Interviewer: The target is a bacterial elongation factor P C-terminal domain-containing protein: MGISLPKTVDLQVTDAPPALKSATVNSELKPATLETGLVVRVPSFIGVGDAVRVDTETGDYLSRAK

The starting design is an 85-residue minibinder: SKKLKKLYEERDDLEDEIIDLIEKRNSPEAVQKISQLKNLYITLEEKLERLKNSGGEDDEEEVKEIEKLIKEIKKKKKEIKKLLN

Modelled complex:
């Protein structure tokens, strides 16, 4: 295998439940569909139009991107 | 608001450092510790979002909790850096 993948990727959310204001400290993650069709669980404050950084190895949410 | 701006700047710096640690993962132990760090970072994101949407920096109790969390994240980060060499 001669190609290495980046460890993280930034993707835009295209479908998700509405973003919640004043999210709780222990909020449960919710499913969000990203621009590639990948479904990733994200914190409740993330909504459609936000960019999120994803761990390419695990497929998990890492942080809000710019 | 200077205090809120400083908290966001510290959050941004921590994010960059966590991404760097993720790129250097070299063992199952490192993966697990970085996962714990990511959970703390997500809590930081939630608290900052709450602070922004409520009293802002006038909510002194929430600001104190955020500052304590930032210190905890920095301590965990240093432990992971030693693990990675």
């Amino acid at each position: 295998m001669g190609i290495s993948l980046p460890k993280t990727v930034d993707l835009q959310v295209t479908d998700a439940p509405p973003a919640l204001k004043s999210a709780t400290v222990n909020s449960e993650l919710k499913p969000a569909t990203l621009e590639t069709g990948l479904v990733v669980r994200v914190p409740s404050f993330i909504g459609v139009g936000d960019a999120v950084r994803v761990d390419t190895e695990t497929g998990d949410y890492l942080s809000r991107a710019k | 608001s200077k205090k809120l701006k400083k908290l966001y700047e510290e959050r941004d710096d921590l994010e960059d450092e966590i991404i760097d640690l993720i790129e250097k993962r070299n063992s199952p132990e490192a993966v697990q510790k970085i996962s714990q760090l990511k959970n703390l970072y997500i809590t930081l994101e939630e608290k900052l979002e709450r602070l922004k949407n409520s009293g802002g920096e006038d909510d002194e109790e929430e600001v104190k909790e955020i500052e304590k969390l930032i210190k905890e994240i920095k301590k965990k980060k240093k432990e992971i850096k030693k693990l990675l060499n």

Where do they meet?

Designer: Two binder helices lie across the target's strands and loops. Helix 1 meets target K7, T8, R53, L62 and S63, the following loop reaches D55 and E57, and helix 2 covers S27, P43, F45 and Y61 through R64. All structures and binding effects here are computed, not measured. Each mutant is compared with the parent, the best design so far.

Interviewer: In helix 2, E45 touches target F45 and hydrogen-bonds to Y61 and the R64 backbone, while R50 grazes target S22 through T24. Summarise the consequence of E45→D/R50→T.

Designer: Predicted binding is essentially unaltered. D45 trades those contacts for a salt bridge with target R64, and T50 rests against target A23 and T24. Gains and losses may cancel.

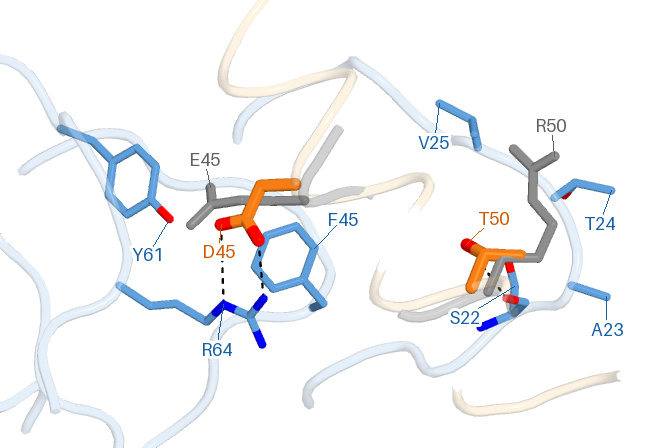
E45→D/R50→T near target A23, T24, Y61 and R64, with old side chains gray, new ones orange and target residues blue. In every panel, a dashed line is a polar contact in that particular model; the text counts only contacts that most of the models share.

Interviewer: Binder E46 hydrogen-bonds to target S27 and touches F45. Does E46→L/R50→G make a better or worse binder?

Designer: Neither; it is predicted to stay comparable. L46 touches both target residues without the hydrogen bond, suggesting that bond is dispensable. G50 hardly reaches target A23.

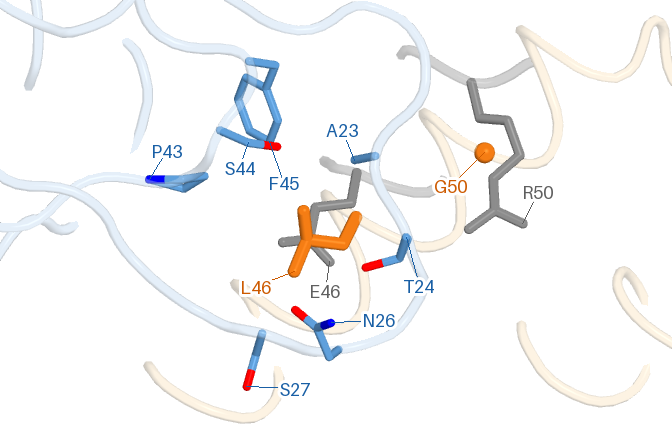
E46→L/R50→G near target A23, S27 and F45.

Interviewer: What is E45→H likely to do, replacing the glutamate bonded to target Y61 and R64?

Designer: Likely diminish binding. No reliable bound arrangement emerges, so contacts cannot explain why.

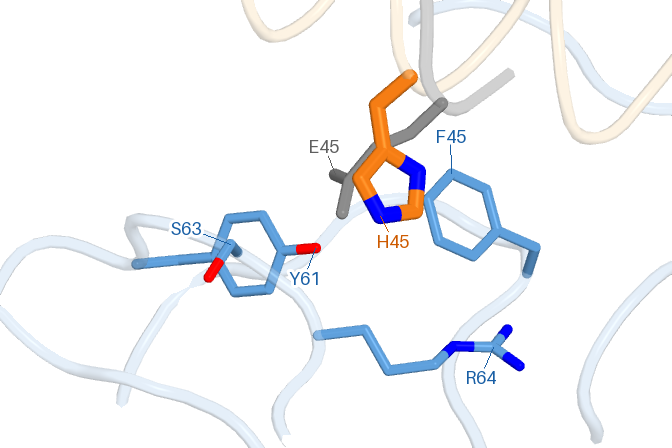
E45→H near target F45, Y61 and R64.

Interviewer: E23 in helix 1 touches target K7, and E46 bonds to target S27. Would E23→Y/E46→D disrupt binding?

Designer: Yes, weaker binding is predicted. The mutant's placement is uncertain, and neither edit can be singled out.

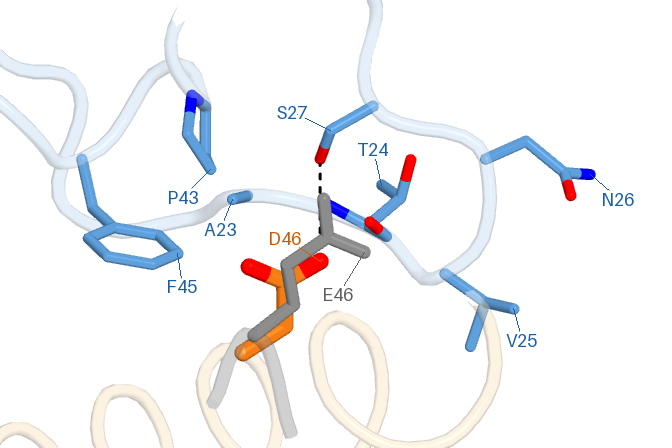
E46→D near target S27 and F45.

Interviewer: Is R50→A alone harmful or helpful, given that the arginine only skims the target's S22 to T24 loop?

Designer: Helpful, by prediction, and this becomes the parent. A50 nestles against target A23, T24 and V25, and binder N53 gains a hydrogen bond to the target's S22 backbone. A methyl group probably lets the loop approach while still offering it something to rest on.

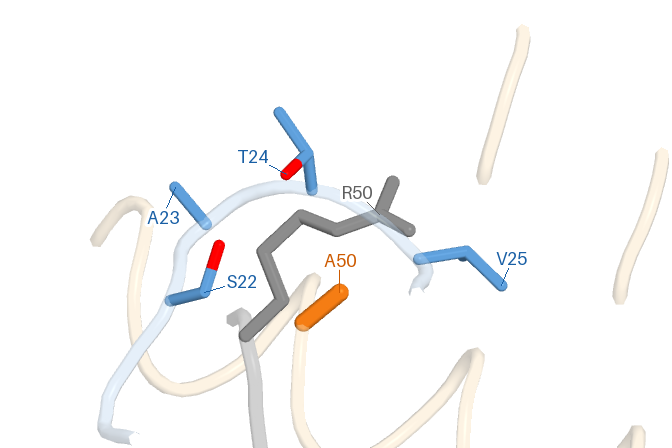
R50→A beside target S22 through V25.

Interviewer: In helix 2, S35 has no lasting contact and I42 touches target Y61. Summarise the effect of S35→R/I42→V.

Designer: Little change in computed binding, so the parent stays. Binder R35 and K38 both gain salt bridges to target D60, and V42 still meets Y61. The smaller valine might offset the added attraction.

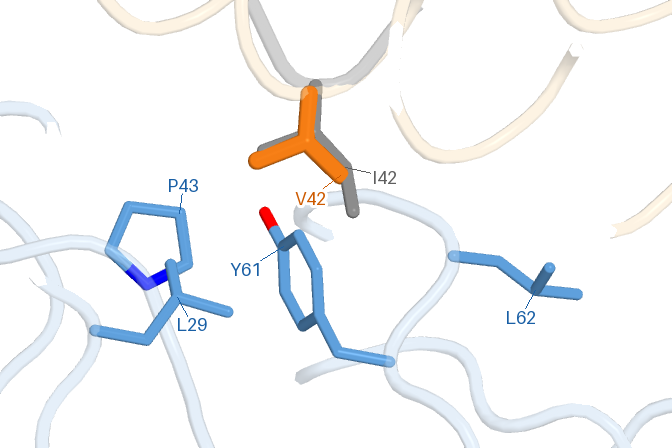
I42→V near target P43 and Y61.

Interviewer: Binder K47 lies against target V25. With the idle serine changed too, is S35→R/K47→R better or worse?

Designer: A better binder, as modelled, and both edits carry forward. The bridges to target D60 reappear, and R47 keeps the V25 contact. Charge pairing plausibly helps, though this mutant cannot divide the credit.

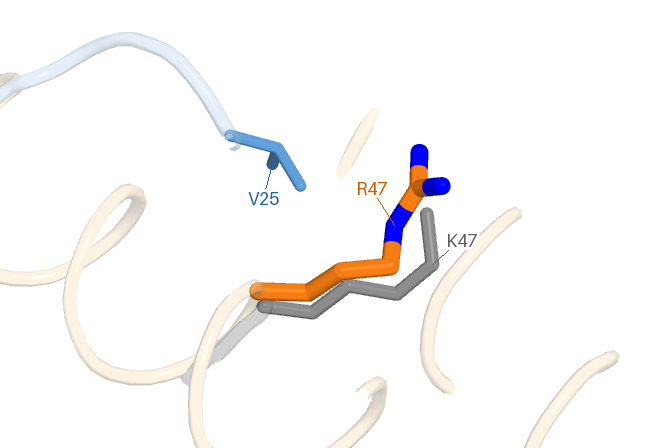
K47→R beside target V25.

Interviewer: Binder R35 now pairs with target D60. What is R35→H likely to do?

Designer: Likely weaken binding. Histidine, shorter and mostly uncharged, scarcely reaches D60, which supports a real contribution from the arginine's salt bridge.

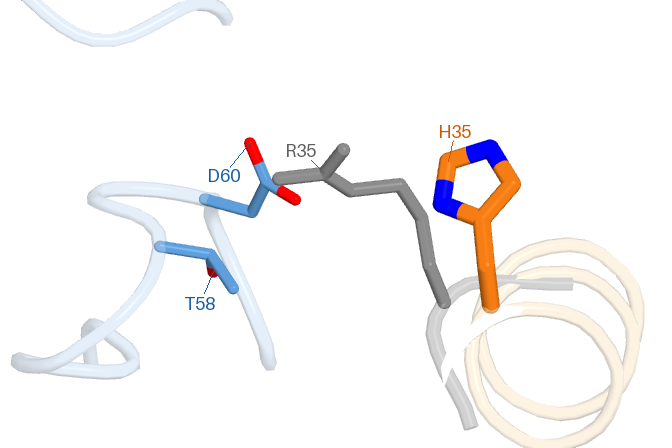
R35→H near target T58 and D60.

Interviewer: I22 in helix 1 rests on target L62, while E45 bonds to target Y61 and R64. Would I22→V/E45→L disrupt binding?

Designer: Yes, predicted binding falls. V22 only brushes target L62, and L45 touches target F45 but cannot make the hydrogen bonds. Binder E15 also loses its bridge to target R53. New bonds from binder E46 to target S44 apparently fail to compensate.

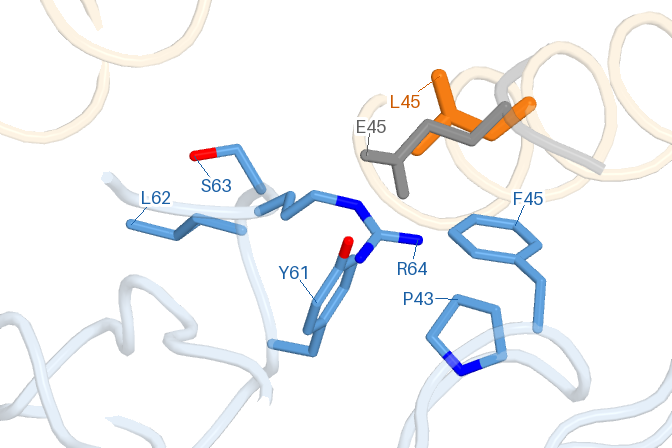
E45→L near target F45, Y61 and R64.

Interviewer: Binder E49 touches target F45 and pairs with R64, and A50 sits against target A23 through V25. Is E49→W/A50→Q harmful or helpful?

Designer: Harmful, the prediction says. W49 meets target K21 and F45 but forfeits the salt bridge. Q50 hardly engages the loop, and binder N53 loses its backbone bond. Lost charge, added bulk or both may be responsible.

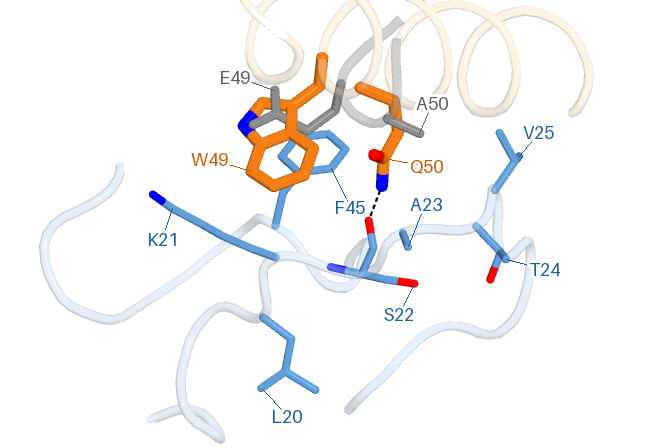
E49→W/A50→Q near target K21 through V25 and F45.

Interviewer: I19 in helix 1 touches target L62, and N53 in helix 2 touches target K21 and bonds to S22. Summarise the consequence of I19→W/N53→T.

Designer: Greatly reduced predicted binding. W19 reaches target T8 and L62, T53 retains only target K21, and binder K38 loses a bridge to target D55. The large ring may disturb its neighbours, and the missing S22 bond may add to the cost.

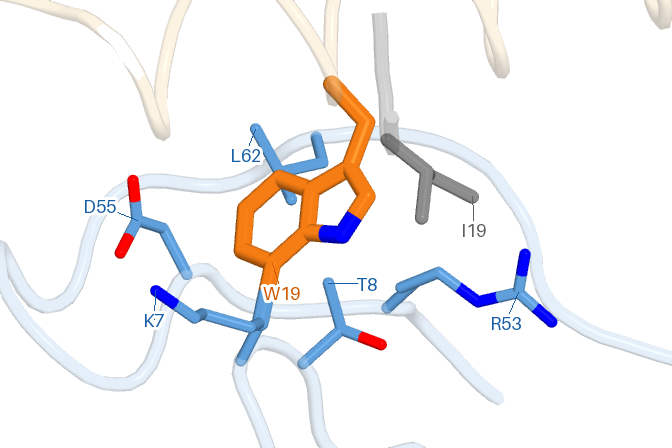
I19→W near target T8, D55 and L62.

Interviewer: E15 in helix 1 bridges to target R53 and K66 and hydrogen-bonds to S63. Is E15→A/N53→Q, which also replaces target S22's partner, better or worse?

Designer: Worse, as computed. A15 just grazes target S63, and Q53 touches target K21 through A23 without the backbone bond. Binder R35 loses its bridge too, so several polar losses probably add up.

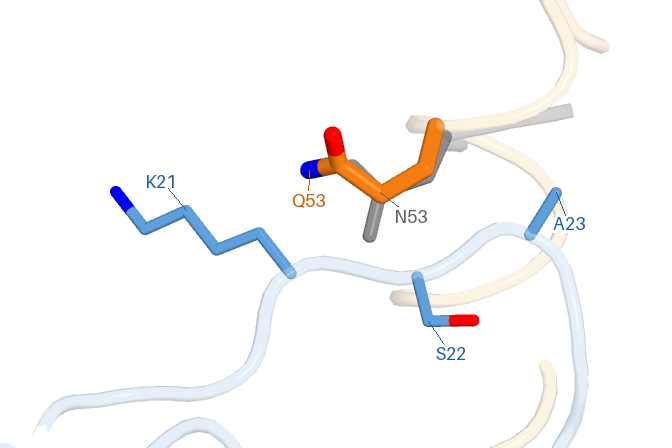
N53→Q beside target K21, S22 and A23.

Interviewer: What is E15→S/I19→V likely to do, changing that same glutamate and the isoleucine on target L62?

Designer: Likely very little. S15 keeps the hydrogen bond to target S63, V19 touches target T8 and R53, and binder D16 takes over the R53 bridge. That handover may explain the tolerance.

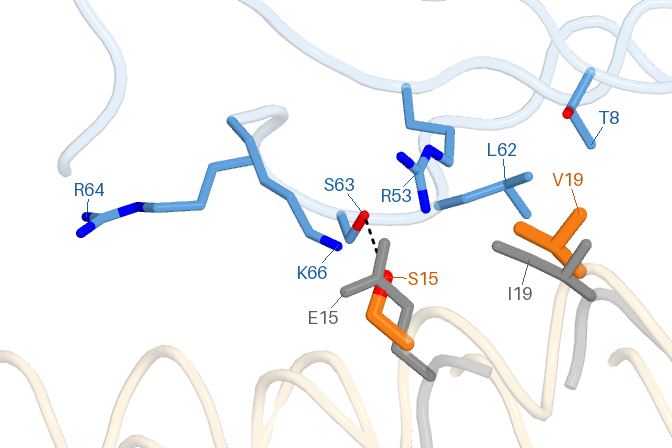
E15→S/I19→V near target T8, R53 and S63.

Interviewer: R25 in the binder's loop pairs with target D55 and E57. Binder K38 pairs with target D55 and D60 and touches L62. Would R25→A/K38→Y disrupt binding?

Designer: Yes, severely, in the prediction, and no dependable complex forms. Removing two positive charges facing an acidic patch is one possible cause, and tyrosine's bulk is another.

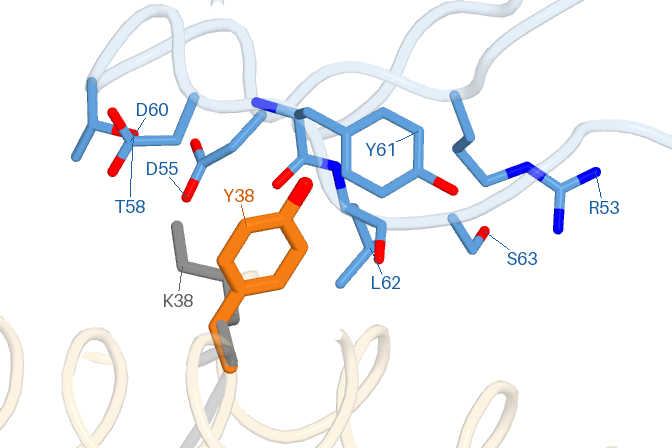
K38→Y, overlaid on the parent's pose, near target D55, D60 and L62.

Interviewer: Is K38→F/I42→F harmful or helpful, replacing that lysine and the isoleucine against target Y61?

Designer: Very harmful, as modelled. The binder has no trustworthy placement, so crowding by the two rings is only a guess.

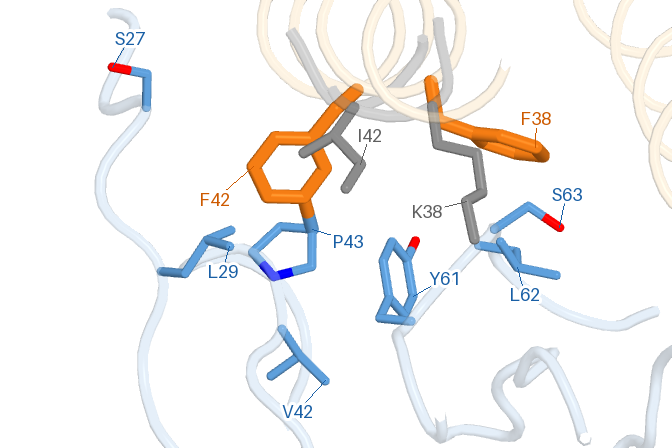
K38→F/I42→F near target P43, Y61 and L62.

Interviewer: Binder E15 pairs with target R53 and K66, and E45 bonds to target Y61 and R64. Summarise the effect of E15→K/E45→L.

Designer: Much weaker binding is expected, with no reliable structure to inspect. Lysine would face positive charges and leucine cannot supply glutamate's hydrogen bonds, so both could hurt.

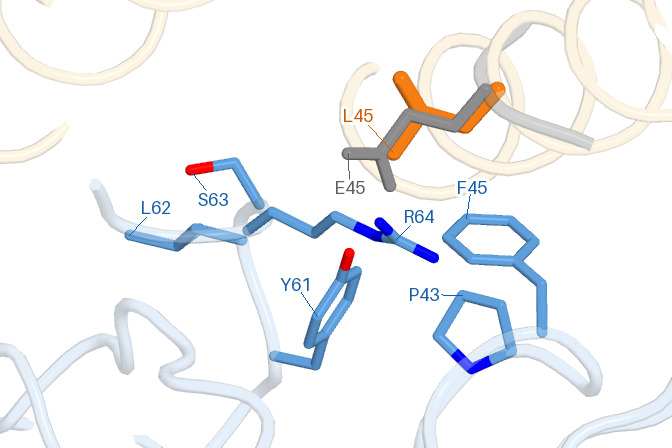
E45→L beside target F45, Y61 and R64.

Interviewer: Binder K38 bridges to target D55 and D60, while T43, also in helix 2, has no stable contact. Is K38→N/T43→Q better or worse?

Designer: Far better, by prediction, and it becomes the parent. N38 gives up the bridges but hydrogen-bonds to the backbone of target Y61 and L62, still touching L62. Binder R35 adds contact with target T58, while Q43 finds no steady partner. A short amide fitting the backbone is the likeliest explanation, although neither edit appears alone.

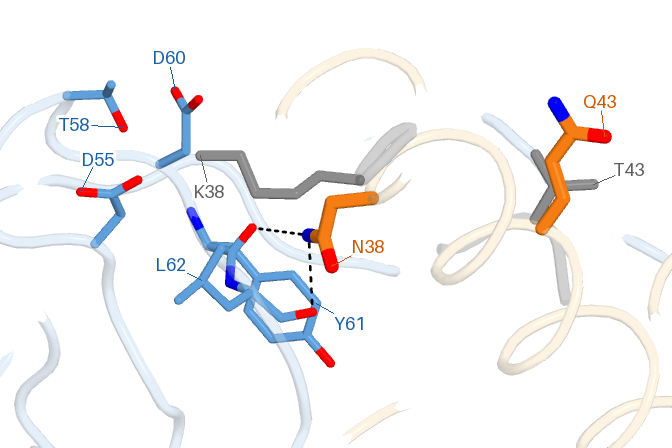
K38→N/T43→Q near target D60, Y61 and L62.

Interviewer: Which design is best overall?

Designer: That one, carrying S35→R/K38→N/T43→Q/K47→R/R50→A. Its interface is confidently modelled, and it is predicted to bind far better than the start: SKKLKKLYEERDDLEDEIIDLIEKRNSPEAVQKIRQLNNLYIQLEERLEALKNSGGEDDEEEVKEIEKLIKEIKKKKKEIKKLLN

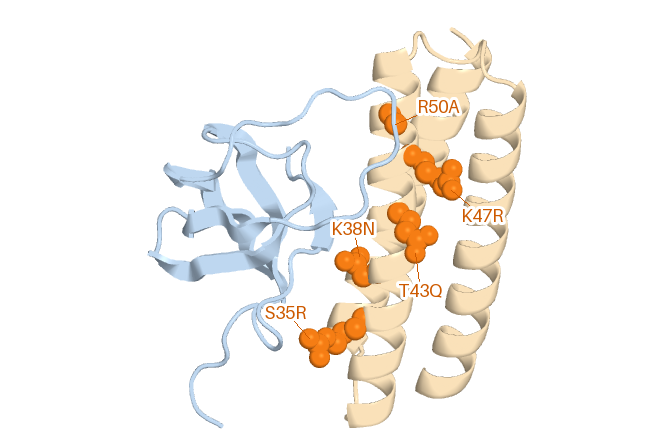
The final complex, with the target pale blue, the binder pale orange and side chains changed from the start as orange spheres.

Interviewer: What does this target want from a binder?

Designer: The predictions favor a closely fitted helix 2. That means arginine at binder position 35 for target D60, asparagine at 38 for the target's Y61 and L62 backbone, and an acid at 45 near target Y61 and R64. Alanine at binder 50 suits the target's A23 to V25 loop, with asparagine at 53 bonding to target S22. Binder Q43 and R47 accompany gains, but their own contributions are unresolved.

Elsewhere, the favored binder keeps aliphatic side chains at 19, 22 and 42, arginine at 25 for target D55 and E57, and a hydrogen-bonding group at 15 for target S63, with an acid within reach of target R53.

The predictions disfavor histidine at binder 35 or 45. Less certainly, because the edits come in pairs, they disfavor leucine at 45, alanine or lysine at 15, glutamine at 50, and aromatic rings at 19, 38, 42 or 49. Modest side chains that match the target's backbone and charges appear to serve better than added bulk.